# Mutating an antibody Fv against acyl carrier protein

The target was a bacterial acyl carrier protein: MTIETKVRKIIAEKIPGIDVEDVVPQASLIEDLGADSLTIVELIMSMEEVFEIEIDDDQAEKLSTVQDIYDFIASKS

The starting Fv, numbered sequentially along each chain, was: VH: QVQLVQSGAEVKKPGASVKVSCKAFGYTFTDRRIHWVRQAPGQGLEWVGWISPENGETNYAQKFQGRVTMTRDTSISTAYMELSRLRSDDTAVYYCARLGDDDLVLAIWGQGTMVTVSS VL: DIQMTQSPSSVSASVGDRVTIACRASESITNYLNWYQQRPGKAPQLLIYAADILQSGVPSRFSGSGSGTDFTLTINSLQPEDFATYYCQQNLTRTLTFGGGTKLEIK

The two are predicted to dock like this:
């Protein structure tokens, strides 16, 4: 399972009412996918656990789209 | 084994409607959208739309708005596509398909249903 | 919608030949490009996804390359079972679009 498949599945699991097919690179977590602030925190924690990385508050603020998440995880390899 | 099995071939006259079924096996039917794709004889693949079996939500290609209706019956794990006001250029093989779990692209296809519209 | 243009529309080749098929997107789709093989009378079968990842069970003579707008499918050392029609398809957007297809015929 690729990194992108893992990320898309996590996002679809944590954000209520969306399908994995809605999780496209350009989608905004808040504006397009409907994440609220609690869901964003849960997403960050899930990414930290699954990918064994650390995401501080400054970094988290920059993760607004699905592509931003892909780019961040790629930067940690 | 994940499988999509479609209803048999149909012959229709212009102006009629056709309803094609797609029965899902080997997975939880509500977990994945069912896409419909058609192919006229000797021609390419054309996306028609999708239905979410979980909640019945649909998304249709603009070309088919107003003529296509997609439904499902979760009790028998079956999706349906109905096309109304048929015309001869609706003659095609109609496929249902869903995402594969690892690739997240349309990897699982039904066998196709030939719909022939002739006067 | 994102338009997908395939070329050539058909190609004649012999067993053992190397063939390349091109696909162009009307705007960048990054690596959200998939390739399908369709034999006469059969449903399409996924060959390659994410531009260059082979689907499980697909022979290594198939390969994909490209990113952005320009993509290629390459078949090294054609086998008799490879004579089919090939489609590219983008899945960056919620409205899926397919290329027009490339029919690969035996010379």
């Amino acid at each position: 399972m690729t990194i992108e498949t893992k990320v898309r599945k996590i996002i679809a699991e944590k954000i209520p009412g969306i399908d994995v097919e809605d999780v496209v690179p350009q989608a905004s977590l808040i504006e397009d996918l409907g994440a609220d602030s609690l869901t964003i925190v849960e997403l960050i924690m899930s990414m930290e656990e699954v990918f064994e990385i650390e995401i501080d508050d400054d970094q988290a603020e920059k993760l607004s789209t699905v592509q931003d998440i892909y780019d961040f995880i790629a930067s940690k390899s | 084994q994940v499988q999509l099995v479609q209803s048999g071939a149909e012959v229709k006259k212009p102006g009629a409607s056709v309803k094609v079924s797609c029965k899902a096996f080997g997975y939880t039917f509500t977990d994945r959208r069912i896409h419909w794709v058609r192919q006229a004889p000797g021609q390419g693949l054309e996306w028609v739309g999708w239905i979410s079996p979980e909640n019945g939500e649909t998304n249709y290609a603009q070309k088919f708005q107003g003529r296509v209706t997609m439904t499902r019956d979760t009790s028998i794990s079956t999706a349906y596509m109905e096309l109304s006001r048929l015309r001869s250029d609706d003659t095609a093989v109609y496929y249902c398909a869903r995402l594969g779990d690892d690739d997240l692209v349309l990897a699982i296809w039904g066998q196709g249903t030939m719909v022939t519209v002739s006067s | 919608d994102i338009q997908m243009t395939q070329s050539p529309s058909s190609v004649s080749a012999s067993v053992g030949d190397r063939v390349t098929i091109a696909c162009r997107a009307s705007e960048s789709i990054t690596n959200y490009l998939n390739w399908y093989q369709q034999r006469p009378g059969k449903a399409p079968q996924l060959l390659i996804y994410a531009a260059d990842i082979l689907q499980s069970g697909v022979p290594s003579r198939f390969s994909g390359s490209g990113s952005g707008t320009d993509f290629t499918l390459t078949i090294n050392s054609l086998q008799p079972e490879d004579f089919a029609t090939y489609y590219c398809q983008q899945n960056l957007t919620r409205t899926l679009t397919f290329g027009g297809g490339t029919k690969l015929e035996i010379k």

Nothing was measured in a laboratory; every structure and outcome was a computational prediction.

1. Tyrosine in place of VL Leu92, in CDR-L3, was predicted to boost binding. Leucine had rested against target Pro25, whereas tyrosine also lay against target Gln26 and formed a backbone-to-backbone hydrogen bond with it. The broad ring may have seated the two loops together, although the pose also shifted and VH Arg33 lost its salt bridge to target Asp19. This design became the baseline.

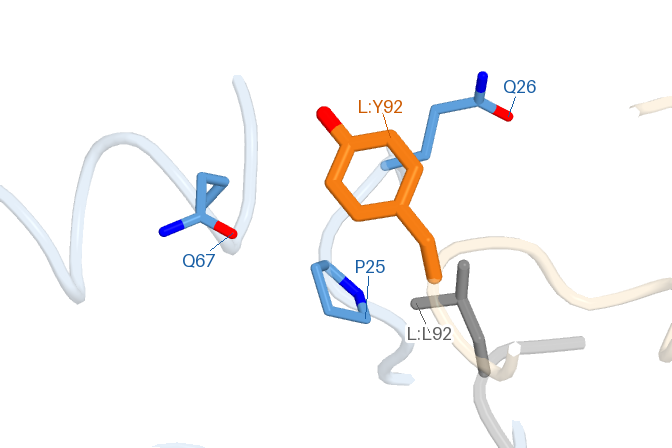
Tyrosine (orange) in place of VL Leu92 (gray), with target Pro25, Gln26 and Gln67 (blue). Here and below, any dashes link polar atoms that lie close in one sampled model; the text follows the consensus of the predictions, so the two can differ.

2. With serine in place of VL Tyr92, the modelled interaction got much weaker. Serine hydrogen-bonded to target Gln26 but lost the bond between the backbones and the packing against Pro25 and Gln26. A small polar group apparently could not replace the ring.

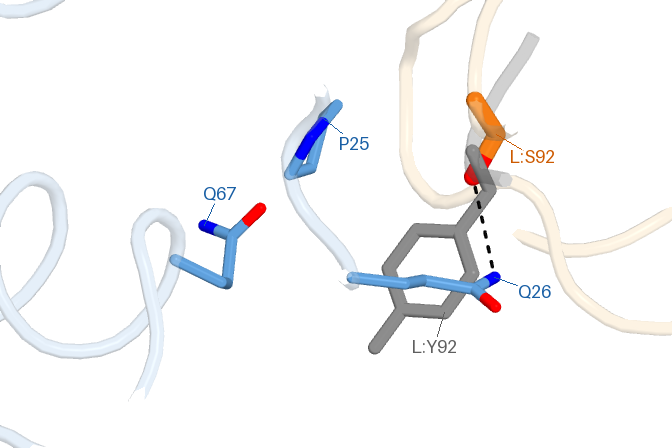
Serine in place of VL Tyr92, with target Pro25, Gln26 and Gln67.

3. Leucine in place of VH Arg33, in CDR-H1, ranked far worse than the baseline. Arginine had lain along target Asp19 and Glu21, with a backbone hydrogen bond to Glu21 and a salt bridge to Asp22. The leucine design could not be placed reliably on the target, so its contacts were unknown. A hydrocarbon side chain probably suited this acidic patch poorly.

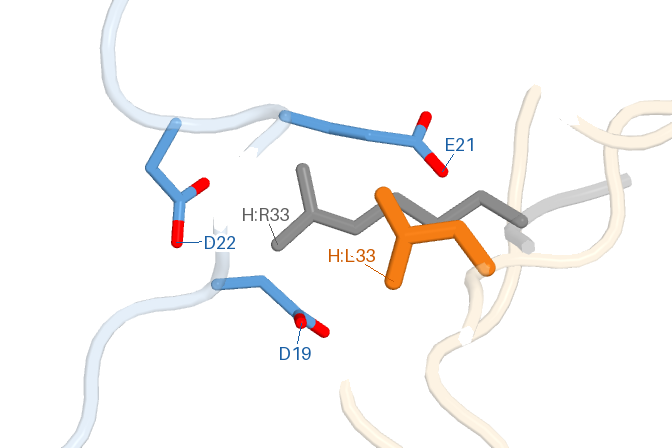
Leucine in place of VH Arg33, with target Asp19, Glu21 and Asp22.

4. Glycine in place of VL Tyr92 gave a much poorer predicted binder. It only grazed target Val24, Pro25 and Gln26, without tyrosine's packing or backbone hydrogen bond. Removing the side chain took away contact surface and may also have loosened CDR-L3.

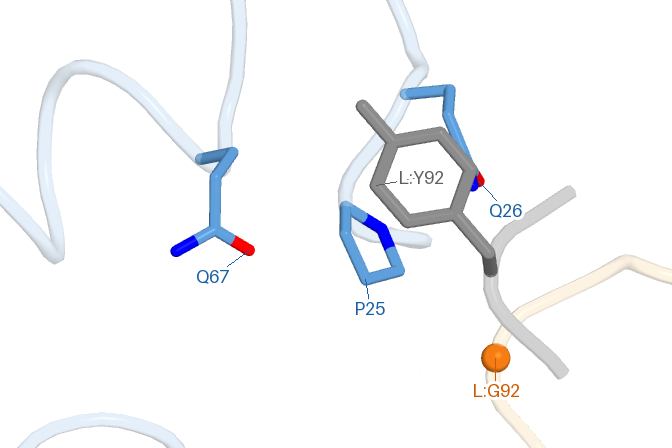
Glycine in place of VL Tyr92, with target Pro25, Gln26 and Gln67.

5. Serine in place of VH Arg32, in CDR-H1, was predicted to destabilize the complex. Arginine had merely brushed target Glu21, and serine made no consistent contact. The Fv moved, however, and neighboring VH Arg33 lost its backbone hydrogen bond to target Glu21. VH Arg32 may have helped indirectly, by positioning its loop or supplying positive charge near the acidic patch.

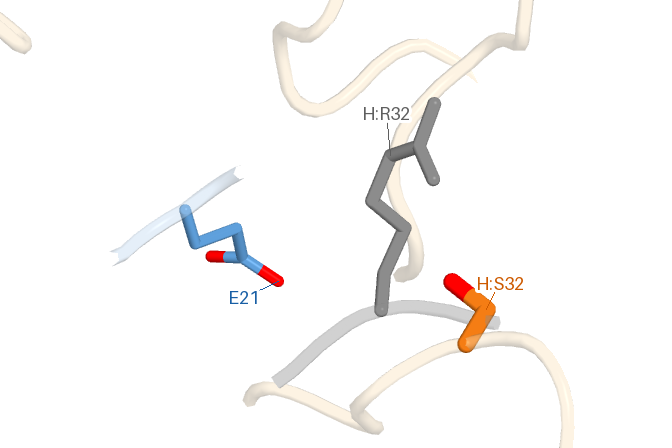
Serine in place of VH Arg32, with target Glu21.

6. Isoleucine in place of VH Leu99, in CDR-H3, left predicted binding essentially unchanged. Both isomers rested against target Glu21, suggesting that either aliphatic shape could fill this space. The pose shifted, with VH Arg33 regaining its salt bridge to target Asp19 but losing its backbone hydrogen bond to target Glu21. The baseline kept leucine.

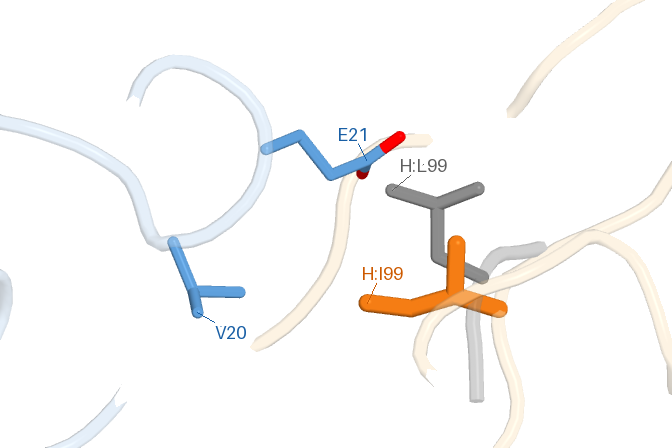
Isoleucine in place of VH Leu99, with the old binder overlaid on the new pose beside target Val20 and Glu21.

7. Glutamine in place of VL Tyr92 was predicted to diminish binding sharply. It stayed against target Gln26 but gave up the backbone hydrogen bond and the packing with target Pro25. Proline rings often stack well against aromatic faces, which a flexible amide presumably could not imitate.

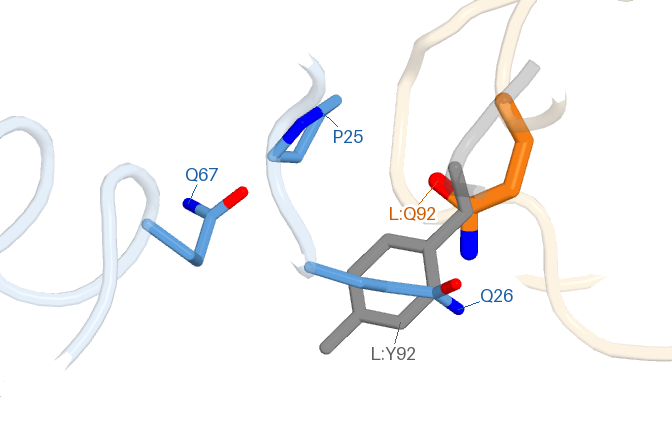
Glutamine in place of VL Tyr92, with target Pro25, Gln26 and Gln67.

8. The design with glutamine in place of VH Arg33 ranked far worse. Glutamine preserved the packing and backbone hydrogen bond with target Glu21, but not the contact with Asp19 or the salt bridge to Asp22. VH Glu57 also came near the like charge of target Asp22, and a new salt bridge from VH Arg32 to target Glu21 did not compensate. Together with the leucine result, this pointed to a need for arginine's charge and reach.

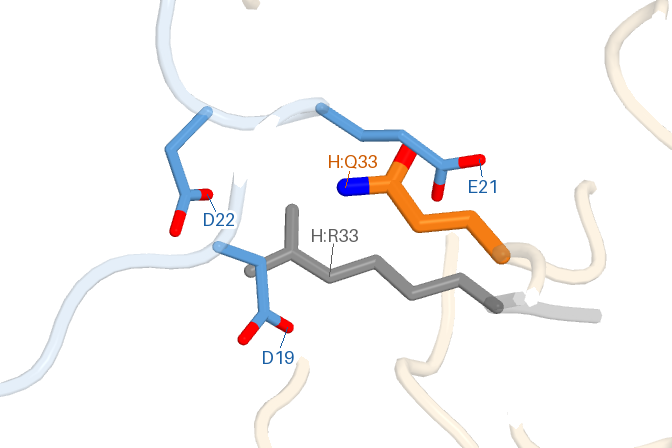
Glutamine in place of VH Arg33, with target Asp19, Glu21 and Asp22.

9. Isoleucine in place of VL Thr93, in CDR-L3, weakened the modelled interaction. Threonine had sat against target Gln26, while isoleucine only skimmed Val24 and Gln26 in an altered pose. The smaller, polar side chain may have fitted better beside the target's glutamine.

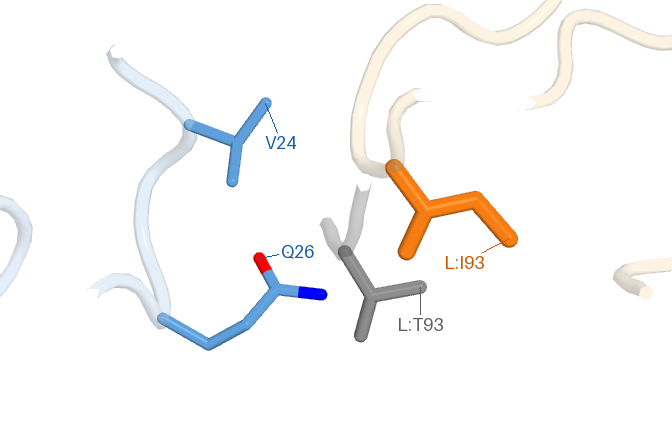
Isoleucine in place of VL Thr93, with target Val24 and Gln26.

10. Threonine in place of VL Tyr92 made a poorer predicted binder. Tyrosine's packing and backbone hydrogen bond gave way to glancing contact with target Val24, Pro25 and Gln26. This again suggested a need for the ring, although the contacts did not explain why threonine cost less than serine.

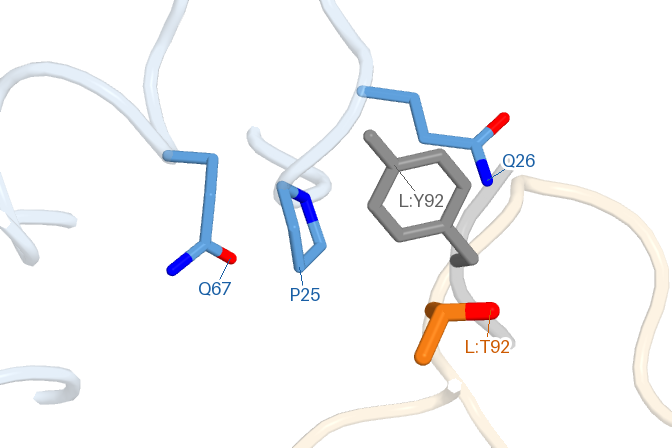
Threonine in place of VL Tyr92, with target Pro25, Gln26 and Gln67.

11. Histidine in place of VL Asn91, in CDR-L3, was predicted to destabilize the complex greatly. Both residues made only faint contact with target Val24 and Pro25. Elsewhere, VL Arg94 gained packing and a hydrogen bond with target Asp32, while VL Thr30 lost its hydrogen bond to target Gln67. These changes did not readily account for so large a loss.

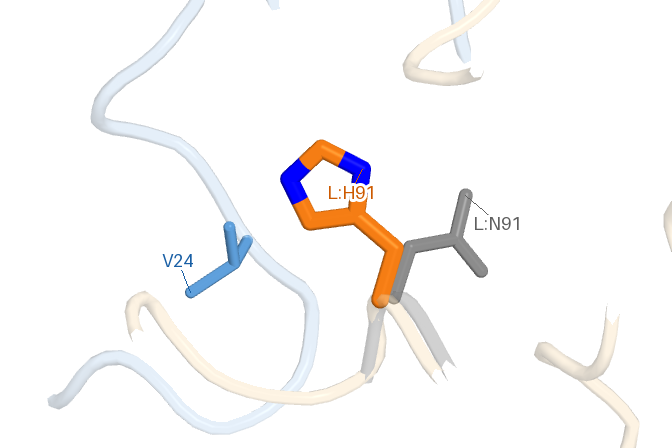
Histidine in place of VL Asn91, with target Val24.

12. With phenylalanine in place of VL Thr93, the design ranked much worse. Phenylalanine lay against target Gln26 as threonine had, so the contacts offered no explanation. Taken with isoleucine, it suggested that this position tolerated larger hydrophobic groups poorly.

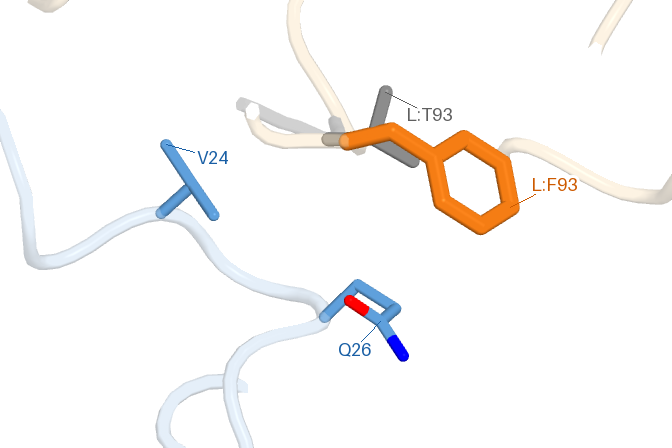
Phenylalanine in place of VL Thr93, with target Val24 and Gln26.

13. Arginine in place of VL Tyr92 made the modelled interaction far weaker. It still leaned on target Pro25 but lost both the packing and the backbone hydrogen bond with Gln26. Length alone seemed insufficient to engage both target residues as tyrosine did.

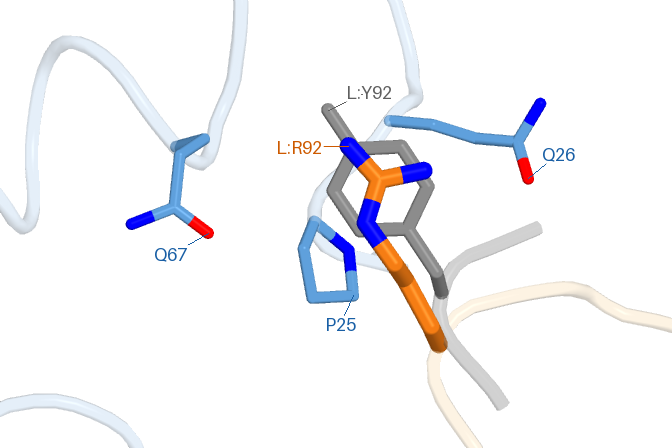
Arginine in place of VL Tyr92, with target Pro25, Gln26 and Gln67.

14. Leucine in place of VL Asn91 was predicted to diminish binding greatly. Contact with target Val24 and Pro25 remained marginal, and VL Arg94 gained a salt bridge to target Asp32, leaving the loss unexplained. Since histidine had also brought that pair together, asparagine may have helped maintain the shape of CDR-L3.

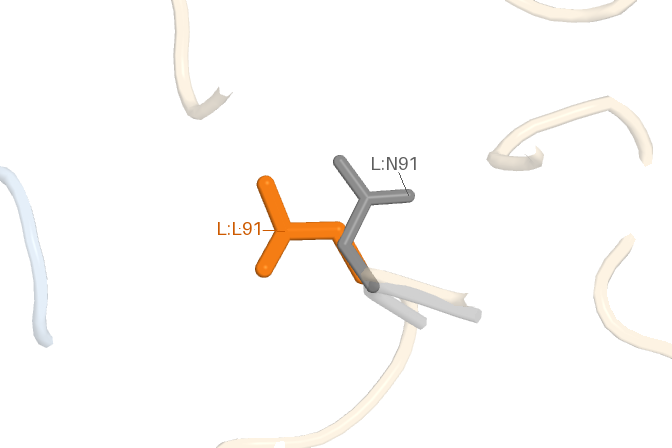
Leucine in place of VL Asn91, with no target residue near enough to show.

15. Arginine in place of VL Tyr32, in CDR-L1, yielded a poorer predicted binder. Tyrosine had nestled among target Glu4, Pro25 and Tyr70 and hydrogen-bonded to Glu4. Arginine stayed against Glu4 and Pro25 and formed a salt bridge with Glu4, but lost the packing with Tyr70. The charge pair apparently did not repay the lost aromatic contact.

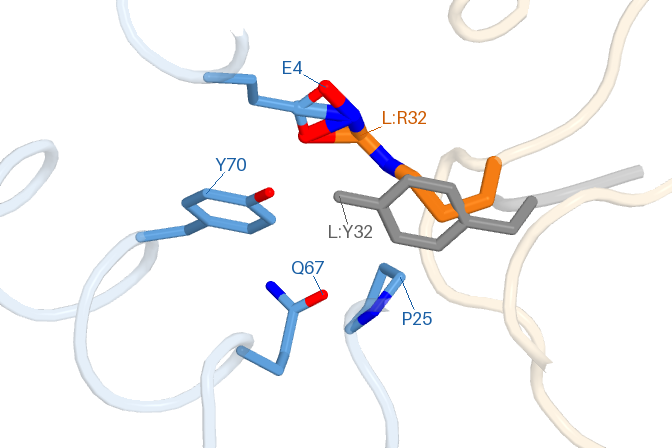
Arginine in place of VL Tyr32, with target Glu4, Pro25, Gln67 and Tyr70.

16. Phenylalanine in place of VL Tyr32 was predicted to stabilize the complex. The ring remained against target Glu4, Pro25 and Tyr70, while the hydrogen bond to Glu4 disappeared with the hydroxyl. That bond may not have covered the cost of stripping water from the hydroxyl. CDR-H3 contacts changed too, and may have contributed: VH Leu104 traded target Val24 for Thr5 and Val20. This design became the baseline.

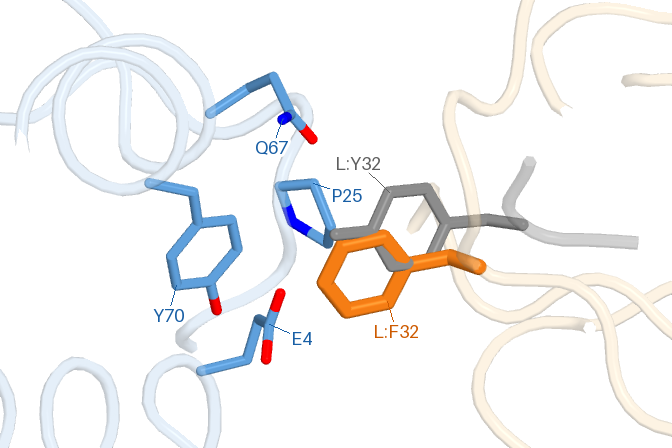
Phenylalanine in place of VL Tyr32, with target Glu4, Pro25, Gln67 and Tyr70.

The best design overall carried tyrosine in place of VL Leu92 and phenylalanine in place of VL Tyr32, and it ranked far better than the starting Fv. Its sequence was: VH: QVQLVQSGAEVKKPGASVKVSCKAFGYTFTDRRIHWVRQAPGQGLEWVGWISPENGETNYAQKFQGRVTMTRDTSISTAYMELSRLRSDDTAVYYCARLGDDDLVLAIWGQGTMVTVSS VL: DIQMTQSPSSVSASVGDRVTIACRASESITNFLNWYQQRPGKAPQLLIYAADILQSGVPSRFSGSGSGTDFTLTINSLQPEDFATYYCQQNYTRTLTFGGGTKLEIK

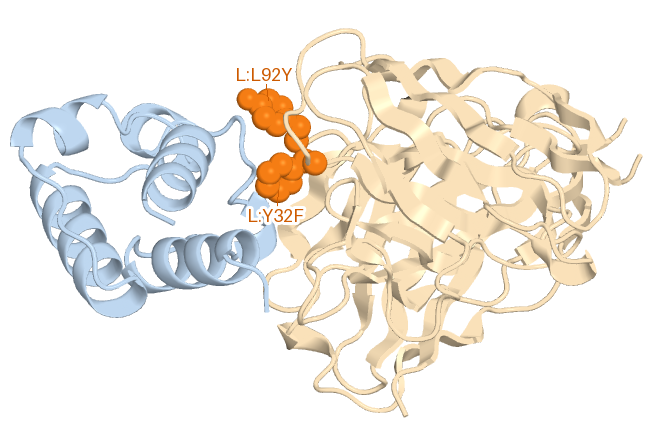
The final complex, with the target pale blue, the Fv pale orange and the mutated side chains as orange spheres.

Against this target, the predictions favored aromatic rings around its Pro25. Tyrosine at VL position 92 met target Pro25, Gln26 and Gln67 in the final model and bonded to Gln26 backbone to backbone; every nonaromatic residue tried there fared worse. Phenylalanine at VL position 32 covered target Glu4, Pro25 and Tyr70, and was preferred to side chains offering Glu4 a hydrogen bond or salt bridge.

At the target's acidic patch of Asp19, Glu21 and Asp22, the predictions favored a long, positive arginine at VH position 33, with VH Arg32 retained beside it. VH position 99 accepted leucine or isoleucine. VH His35 hydrogen-bonded to target Glu21, and VH Asp101, Asp102 and Leu104 met the target helix bearing Thr5, Arg8 and Lys9, but these positions were not varied.

The predictions argued against neutral replacements for either CDR-H1 arginine, removing either VL ring, putting larger hydrophobic residues in place of VL Thr93, and replacing VL Asn91, even though it scarcely met the target.